Mutating a minibinder against a Barnesiella protein kinase domain-containing protein

Target sequence: MKLVLNPSYCQLRNFVQKLPISFPTLGDCIYKARNELRKFSYEGQWYVVKNYKVPLFINRIAYTFFRPSKASRAYEYALKLRSMGIETPAPVAYIELKSGGLLQHSFFVSENCSYPRMMREFEEGGIAGREDILEAFAAFTVGLHKKGVLHLDYSAGNILFDKQEEGIVFSIIDLNRMRFIPMTPKMCLANFNRFCRDESVVRYVVGVYARLRGWDEVTSIEEALRAHREFWTKIERKETLKRRRESSHSLK

Starting binder, the first baseline: MEDFSPEEISLIIEALEYILDNPDVQDDEELAREALIDFFKEEGVEVTDEMIEVVMEAFREERNQ

Predicted complex (target, then binder):
């Protein structure tokens, strides 16, 4: 077992060391598919633990190449974002678990984000009465892009927020596909393609974003909506194919 | 595999992780291939048929486990 523990969380060593054994039976499951996400309470604080299953292919090539595990990348990206002043849950640790000499699982441990809301709420109810949230979100995204930060999975469920006394604050999660590169206007505008299916929400946010960037609002919205329609057309086709196959499988 | 650079191998691994972790793909080979094409487009990388088939072969192996 390899364990990397953030020095600021040295008091959590015993908790983190036991996670490979305790994870299957303890904590509250938040999400389970190929990978599993659980929330743990330890000494009055909440932590999020993501368990990644390592594919067979990676073990076939692992002795040829050193590469960071999925958990290691999430940990390092979280450190990097926070060093740039971008809010994401503080990384606590990562664990790489071997069995029979093969890497089987990796675990990423972070603080729990206490923000009660996420951008997914804009899937319903339109814009009215929530313009302040969308304006703050546009400004938050300007901050990311000006720092050369690209979140390639910038979806509604990965953007948490809270209304606080001094303003609306955001925290981004699911750091699998982070890139740290100079961004063109086209890349910036395309980054709004998946956070919300509702075009009226995207139009509003990109309008504010363009004004904050000093870009032409009409052409910026047109470019963002072109990327948005391209993405959601593909998603709808894939959903249709999936439904047809599930129905066929069920009827046999 | 000996024909791929370290950068290409890293991208193959990330592409494989992307399609395996995508709940909308599950075990469907056609959906996996479509998602893979989208992944490389979003990365801005010119992809070869050889890279695609390496990822798809690894996906089939994992599915059949």
């Amino acid at each position: 077992m390899k364990l990397v523990l953030n020095p600021s969380y040295c008091q959590l060593r015993n908790f983190v060391q036991k996670l490979p054994i305790s994870f299957p039976t303890l904590g509250d499951c938040i999400y389970k598919a190929r990978n599993e996400l659980r929330k743990f309470s330890y000494e009055g604080q909440w932590y999020v633990v993501k368990n990644y299953k390592v594919p067979l292919f990676i073990n076939r090539i692992a002795y040829t190449f050193f590469r960071p595990s999925k958990a290691s990348r999430a940990y390092e990206y979280a450190l990097k974002l926070r060093s740039m002043g971008i809010e994401t849950p503080a990384p606590v640790a990562y664990i790489e678990l071997k069995s029979g000499g093969l890497l089987q699982h990796s675990f990423f441990v972070s603080e729990n984000c206490s923000y009660p809301r996420m951008m997914r709420e804009f899937e319903e109810g339109g814009i009215a009465g929530r313009e302040d949230i969308l304006e703050a979100f546009a400004a938050f995204t300007v901050g990311l892009h000006k720092k050369g930060v690209l979140h390639l999975d910038y979806s509604a469920g990965n953007i948490l927020f809270d209304k606080q006394e001094e303003g609306i604050v955001f925290s981004i999660i699911d750091l699998n596909r982070m890139r740290f590169i100079p961004m063109t206007p086209k890349m910036c505008l395309a980054n709004f393609n998946r956070f919300c299916r509702d075009e009226s929400v995207v139009r509003y946010v990109v309008g504010v974003y363009a004004r904050l960037r000093g870009w032409d609002e009409v052409t910026s919205i047109e470019e963002a909506l072109r990327a948005h329609r391209e993405f959601w057309t593909k998603i709808e086709r894939k959903e249709t194919l999936k439904r047809r196959r599930e129905s066929s499988h069920s009827l046999k | 595999m000996e024909d791929f650079s370290p950068e290409e191998i890293s991208l193959i691994i990330e592409a494989l992780e992307y399609i395996l972790d995508n709940p909308d793909v599950q075990d469907d080979e056609e959906l996996a291939r479509e998602a893979l094409i989208d992944f490389f487009k979003e990365e801005g990388v010119e992809v070869t048929d050889e890279m695609i088939e390496v990822v798809m072969e690894a996906f089939r192996e994992e599915r059949n486990q």

Every structure and binding outcome here is a computed prediction, not a measurement.

Is the E17→K + E62→I mutant predicted to bind less or more avidly than the baseline? Far less avidly. Binder E17 formed a salt bridge with target R73, while binder E62 paired with target R34 and hydrogen-bonded to the L56 backbone. The mutant cannot be placed reliably. Losing acids beside arginines is a plausible cause, though neither mutation is tested alone.

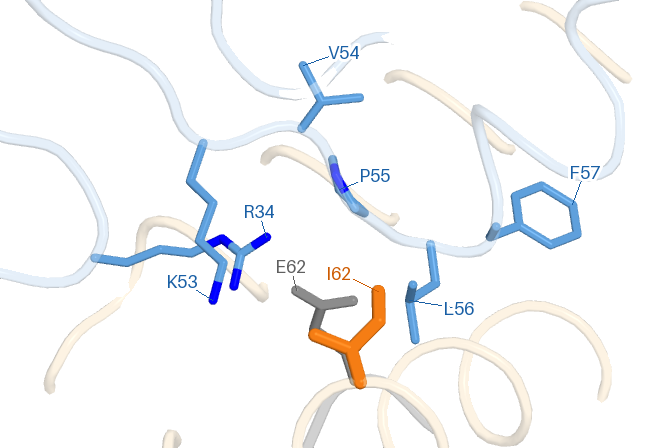
E62→I overlaid on the baseline pose near target R34, P55 and L56, with the old side chain gray, the new one orange and target residues blue. Dashes in these pictures mark polar contacts in a single prediction; some don't hold up in repeat predictions, and the text doesn't count them.

Does predicted binding drop with F39→L + E43→W? Yes, it drops. In the binder's second helix, F39 rested against target R177, and E43 formed salt bridges with target R177 and R179. The mutant's placement is uncertain, but tryptophan cannot supply the lost charge, and leucine may cover an arginine less well than an aromatic ring does.

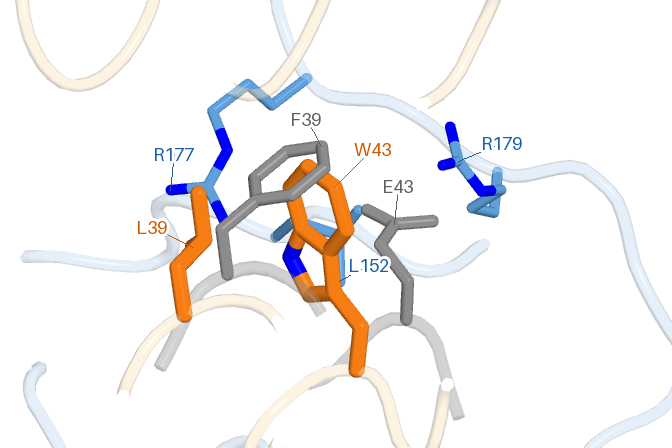
F39→L + E43→W near target L152, R177 and R179.

Does E43→D + E61→P weaken or strengthen the modeled grip? It weakens it. Binder D43 still pairs with target R177 and R179, but binder P61 gives up the salt bridge to target R60. Proline may also distort the third helix, which would fit nearby binder Q65 losing touch with target L56. The shorter acid could share the blame.

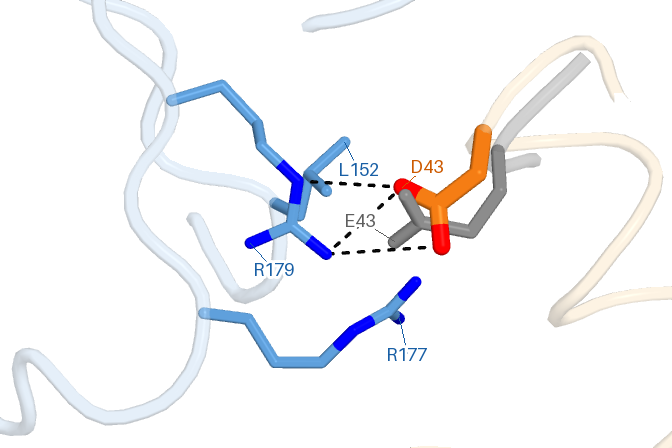
E43→D near target L152, R177 and R179.

Should we expect E62→M + Q65→E to bind less or more avidly? Less avidly. At the binder's C-terminal end, E62 engaged target R34, P55 and L56, and Q65 leaned on target L56. No dependable pose emerges, but methionine cannot reproduce glutamate's salt bridge, a possible source of the loss.

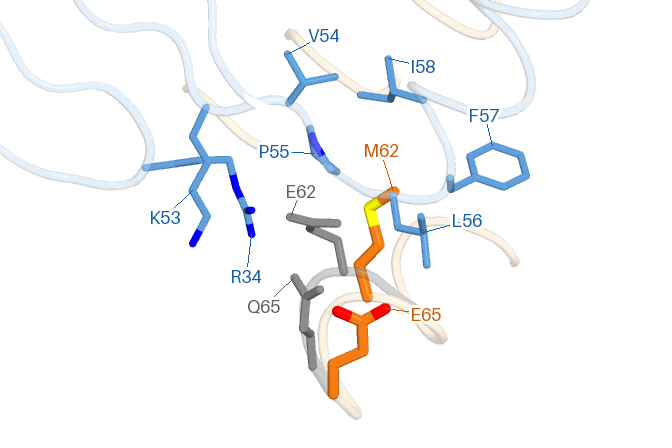
E62→M + Q65→E near target R34, P55 and L56.

Consider A35→S: does computed binding drop? No, it climbs, and this mutant becomes the baseline. Alanine and serine at this position in the binder's second helix both only graze target K238, so the contacts do not explain the gain.

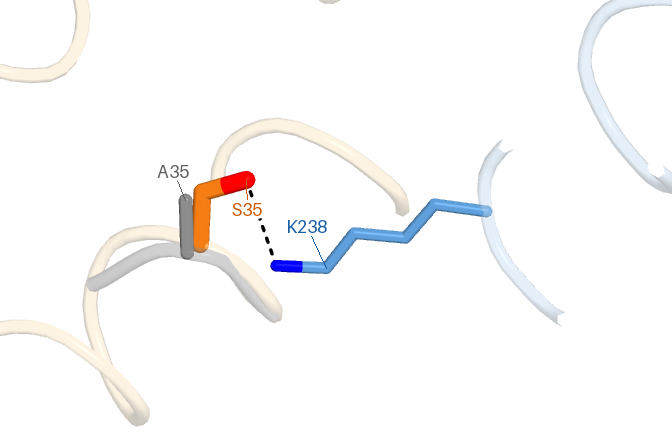
A35→S beside target K238.

Does M1→E loosen or tighten the predicted hold? It loosens it. The binder's N-terminal methionine lay against target F57, whereas glutamate finds no lasting partner. That aromatic ring probably prefers a nonpolar neighbor to a charge that is better off in water.

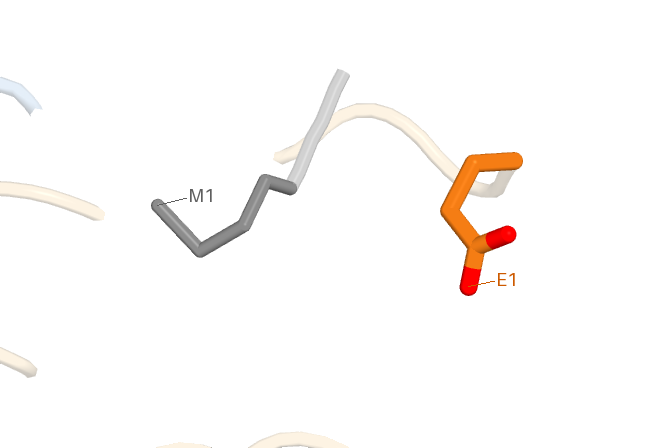
M1→E with the old binder overlaid on the new pose and no target residue near enough to draw.

Is E61→R predicted to bind less or more avidly? Far less avidly. This third-helix position formed a salt bridge with target R60 and now puts a positive charge beside it, likely turning attraction into repulsion. Binder I13 and L16 also lose their packing against target F57 and P55, respectively.

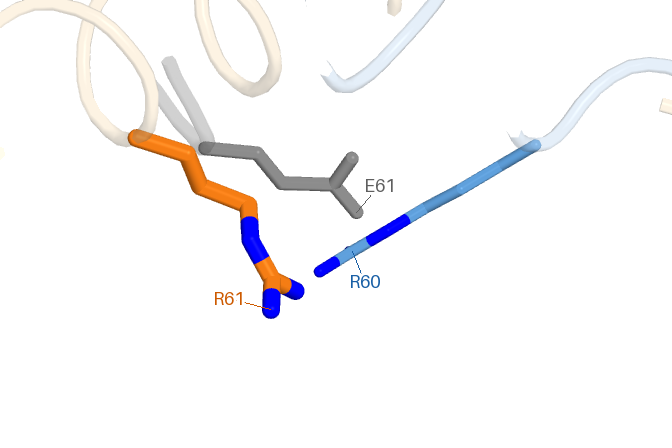
E61→R beside target R60.

Judge A58→M: does modeled binding fall? Yes, steeply. Both side chains touch target F57 from the third helix, but with methionine, binder I12 and I13 lose contact with that ring and binder L16 leaves target P55. The larger residue seems to crowd out the first helix, suggesting that alanine's small size matters.

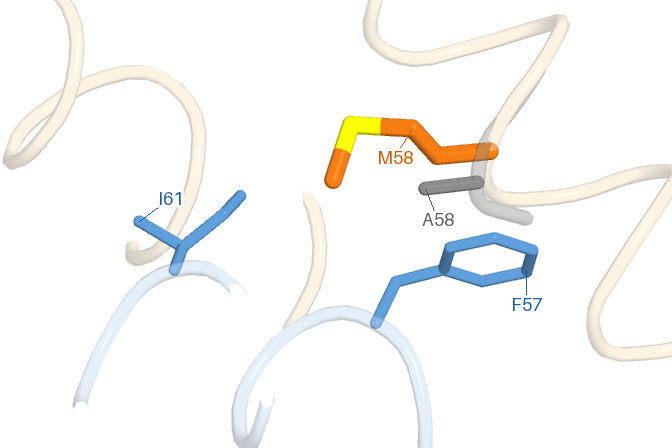
A58→M near target F57 and I61.

Does E62→W weaken or strengthen the predicted grip? It weakens it greatly, leaving no trustworthy bound arrangement. Binder E62 combined packing with a salt bridge to target R34 and a hydrogen bond to the L56 backbone. This mutant isolates the position, and together with the isoleucine and methionine mutants it suggests that hydrophobic bulk cannot replace those polar contacts.

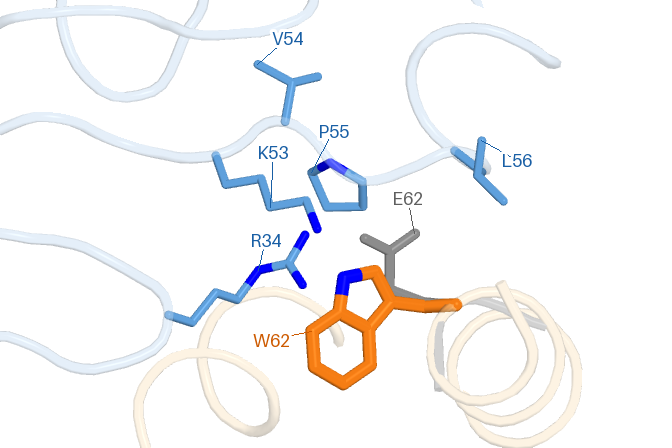
E62→W overlaid on the baseline pose near target R34, P55 and L56.

Is S10→Q + Y18→E expected to bind less or more avidly? Much less avidly. In the binder's first helix, Q10 keeps serine's hydrogen bond to target R67 and adds packing with F65. Binder Y18 lay against target R177, which the new glutamate scarcely reaches. Losing the aromatic contact may be costly, but its effect cannot be separated from that of S10→Q.

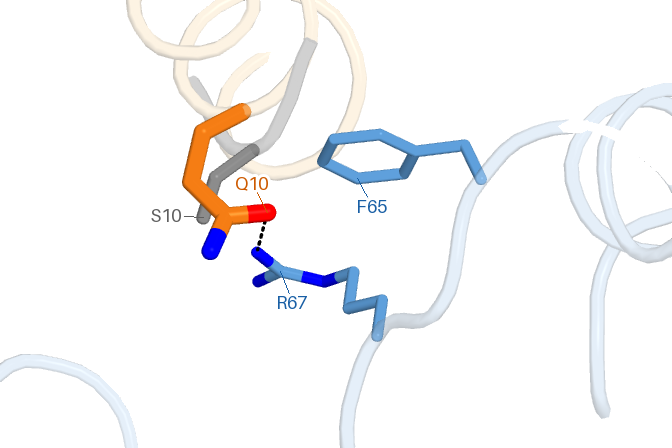
S10→Q near target F65 and R67.

Does predicted binding drop with L31→E + E42→D? No, it holds about steady, and the baseline is kept. In the second helix, binder L31 touched target K238 and L241; glutamate gives up L241 but adds a salt bridge to K238. Binder D42 preserves the pairing with target R177 and R194. Gains and losses may roughly cancel.

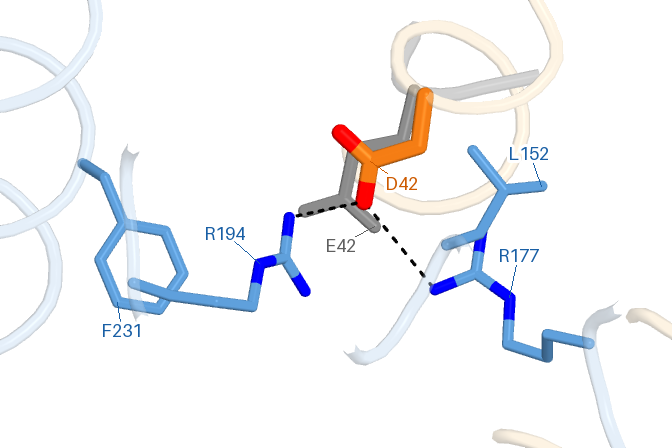
E42→D near target L152, R177, R194 and F231.

Does S10→Q + E14→D loosen or tighten the computed hold? It loosens it sharply. Binder Q10 retains the hydrogen bond to target R67, and binder D14, a helical turn away, keeps a salt bridge to target R67 while adding R73. These contacts do not account for the loss. Both mutants containing S10→Q fare badly, which casts suspicion on it without isolating it.

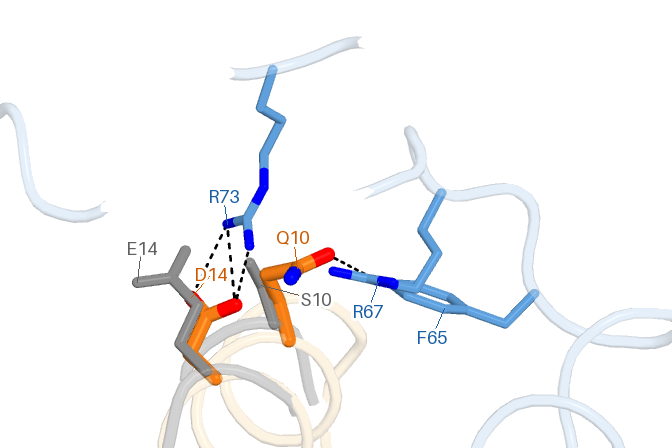
S10→Q + E14→D near target F65, R67 and R73.

Is I9→L + D24→L predicted to bind less or more avidly? More avidly, and both mutations join the baseline. Binder L9 rests against target F65, as isoleucine did. In the loop after the binder's first helix, D24 paired with target K242, whereas leucine settles against target I235, K238 and E239. Even charged side chains offer nonpolar stems, so this new packing may help, although either mutation could contribute.

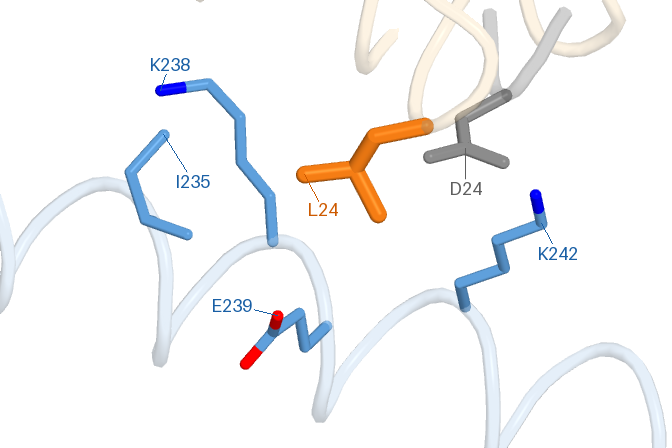
D24→L near target I235, K238, E239 and K242.

Consider I12→M + K41→E: does modeled binding drop? No, it climbs, and both mutations are carried forward. Binder I12 touched target F57, while methionine makes no persistent contact. In the second helix, binder K41 paired with target E230 but sat near the positive K234; glutamate pairs with K234 instead. Relief of that repulsion is a plausible explanation, though the mutations are not tested apart.

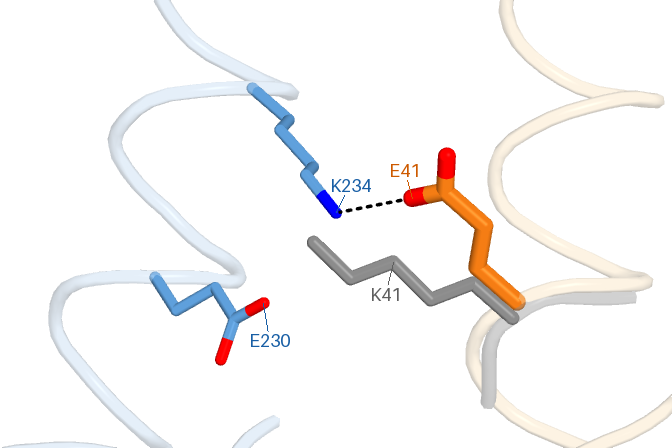
K41→E near target E230 and K234.

Does M12→E weaken or strengthen the predicted grip? It weakens it greatly. Unlike methionine, this first-helix glutamate contacts target I61 and hydrogen-bonds to T64. However, the binder shifts: its M1 leaves target F57 and I61, and its L9 leaves target F65. A charge beside this hydrophobic patch apparently disrupts more than its new contacts repay.

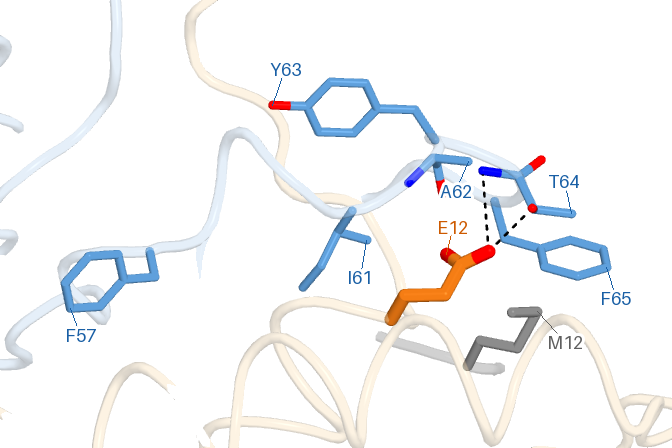
M12→E near target F57, I61, T64 and F65.

The best design carries I9→L + I12→M + D24→L + A35→S + K41→E. It has a confidently modeled interface and is predicted to bind far better than the starting binder.

Its sequence: MEDFSPEELSLMIEALEYILDNPLVQDDEELARESLIDFFEEEGVEVTDEMIEVVMEAFREERNQ

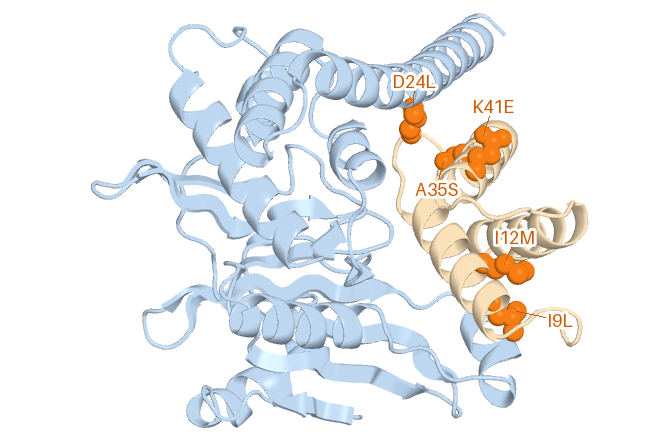
The final complex, with the target pale blue, the binder pale orange and side chains that differ from the start as orange spheres.

The predictions favor a binder that covers target P55, F57, I58, I61 and F65 with nonpolar side chains, here binder M1, L9, I13, L16, L20 and V54, with a small alanine at 58 and an uncharged residue at 12. Leucine at binder 24 also appears to suit the target helix bearing I235 and K238.

Around that patch, they favor acids facing the target's basic residues. The clearest cases are binder E61 against target R60 and binder E62 against target R34. Paired mutations give more tentative support to binder E17, E41 and E43, facing target R73, K234 and R177/R179, respectively, and to the binder's aromatic Y18 and F39 near target R177. On the binder, the predictions argue against glutamate at 1 or 12, bulk at 58, positive charge at 61, hydrophobic replacements at 62 and, less certainly, proline at 61 or glutamine at 10.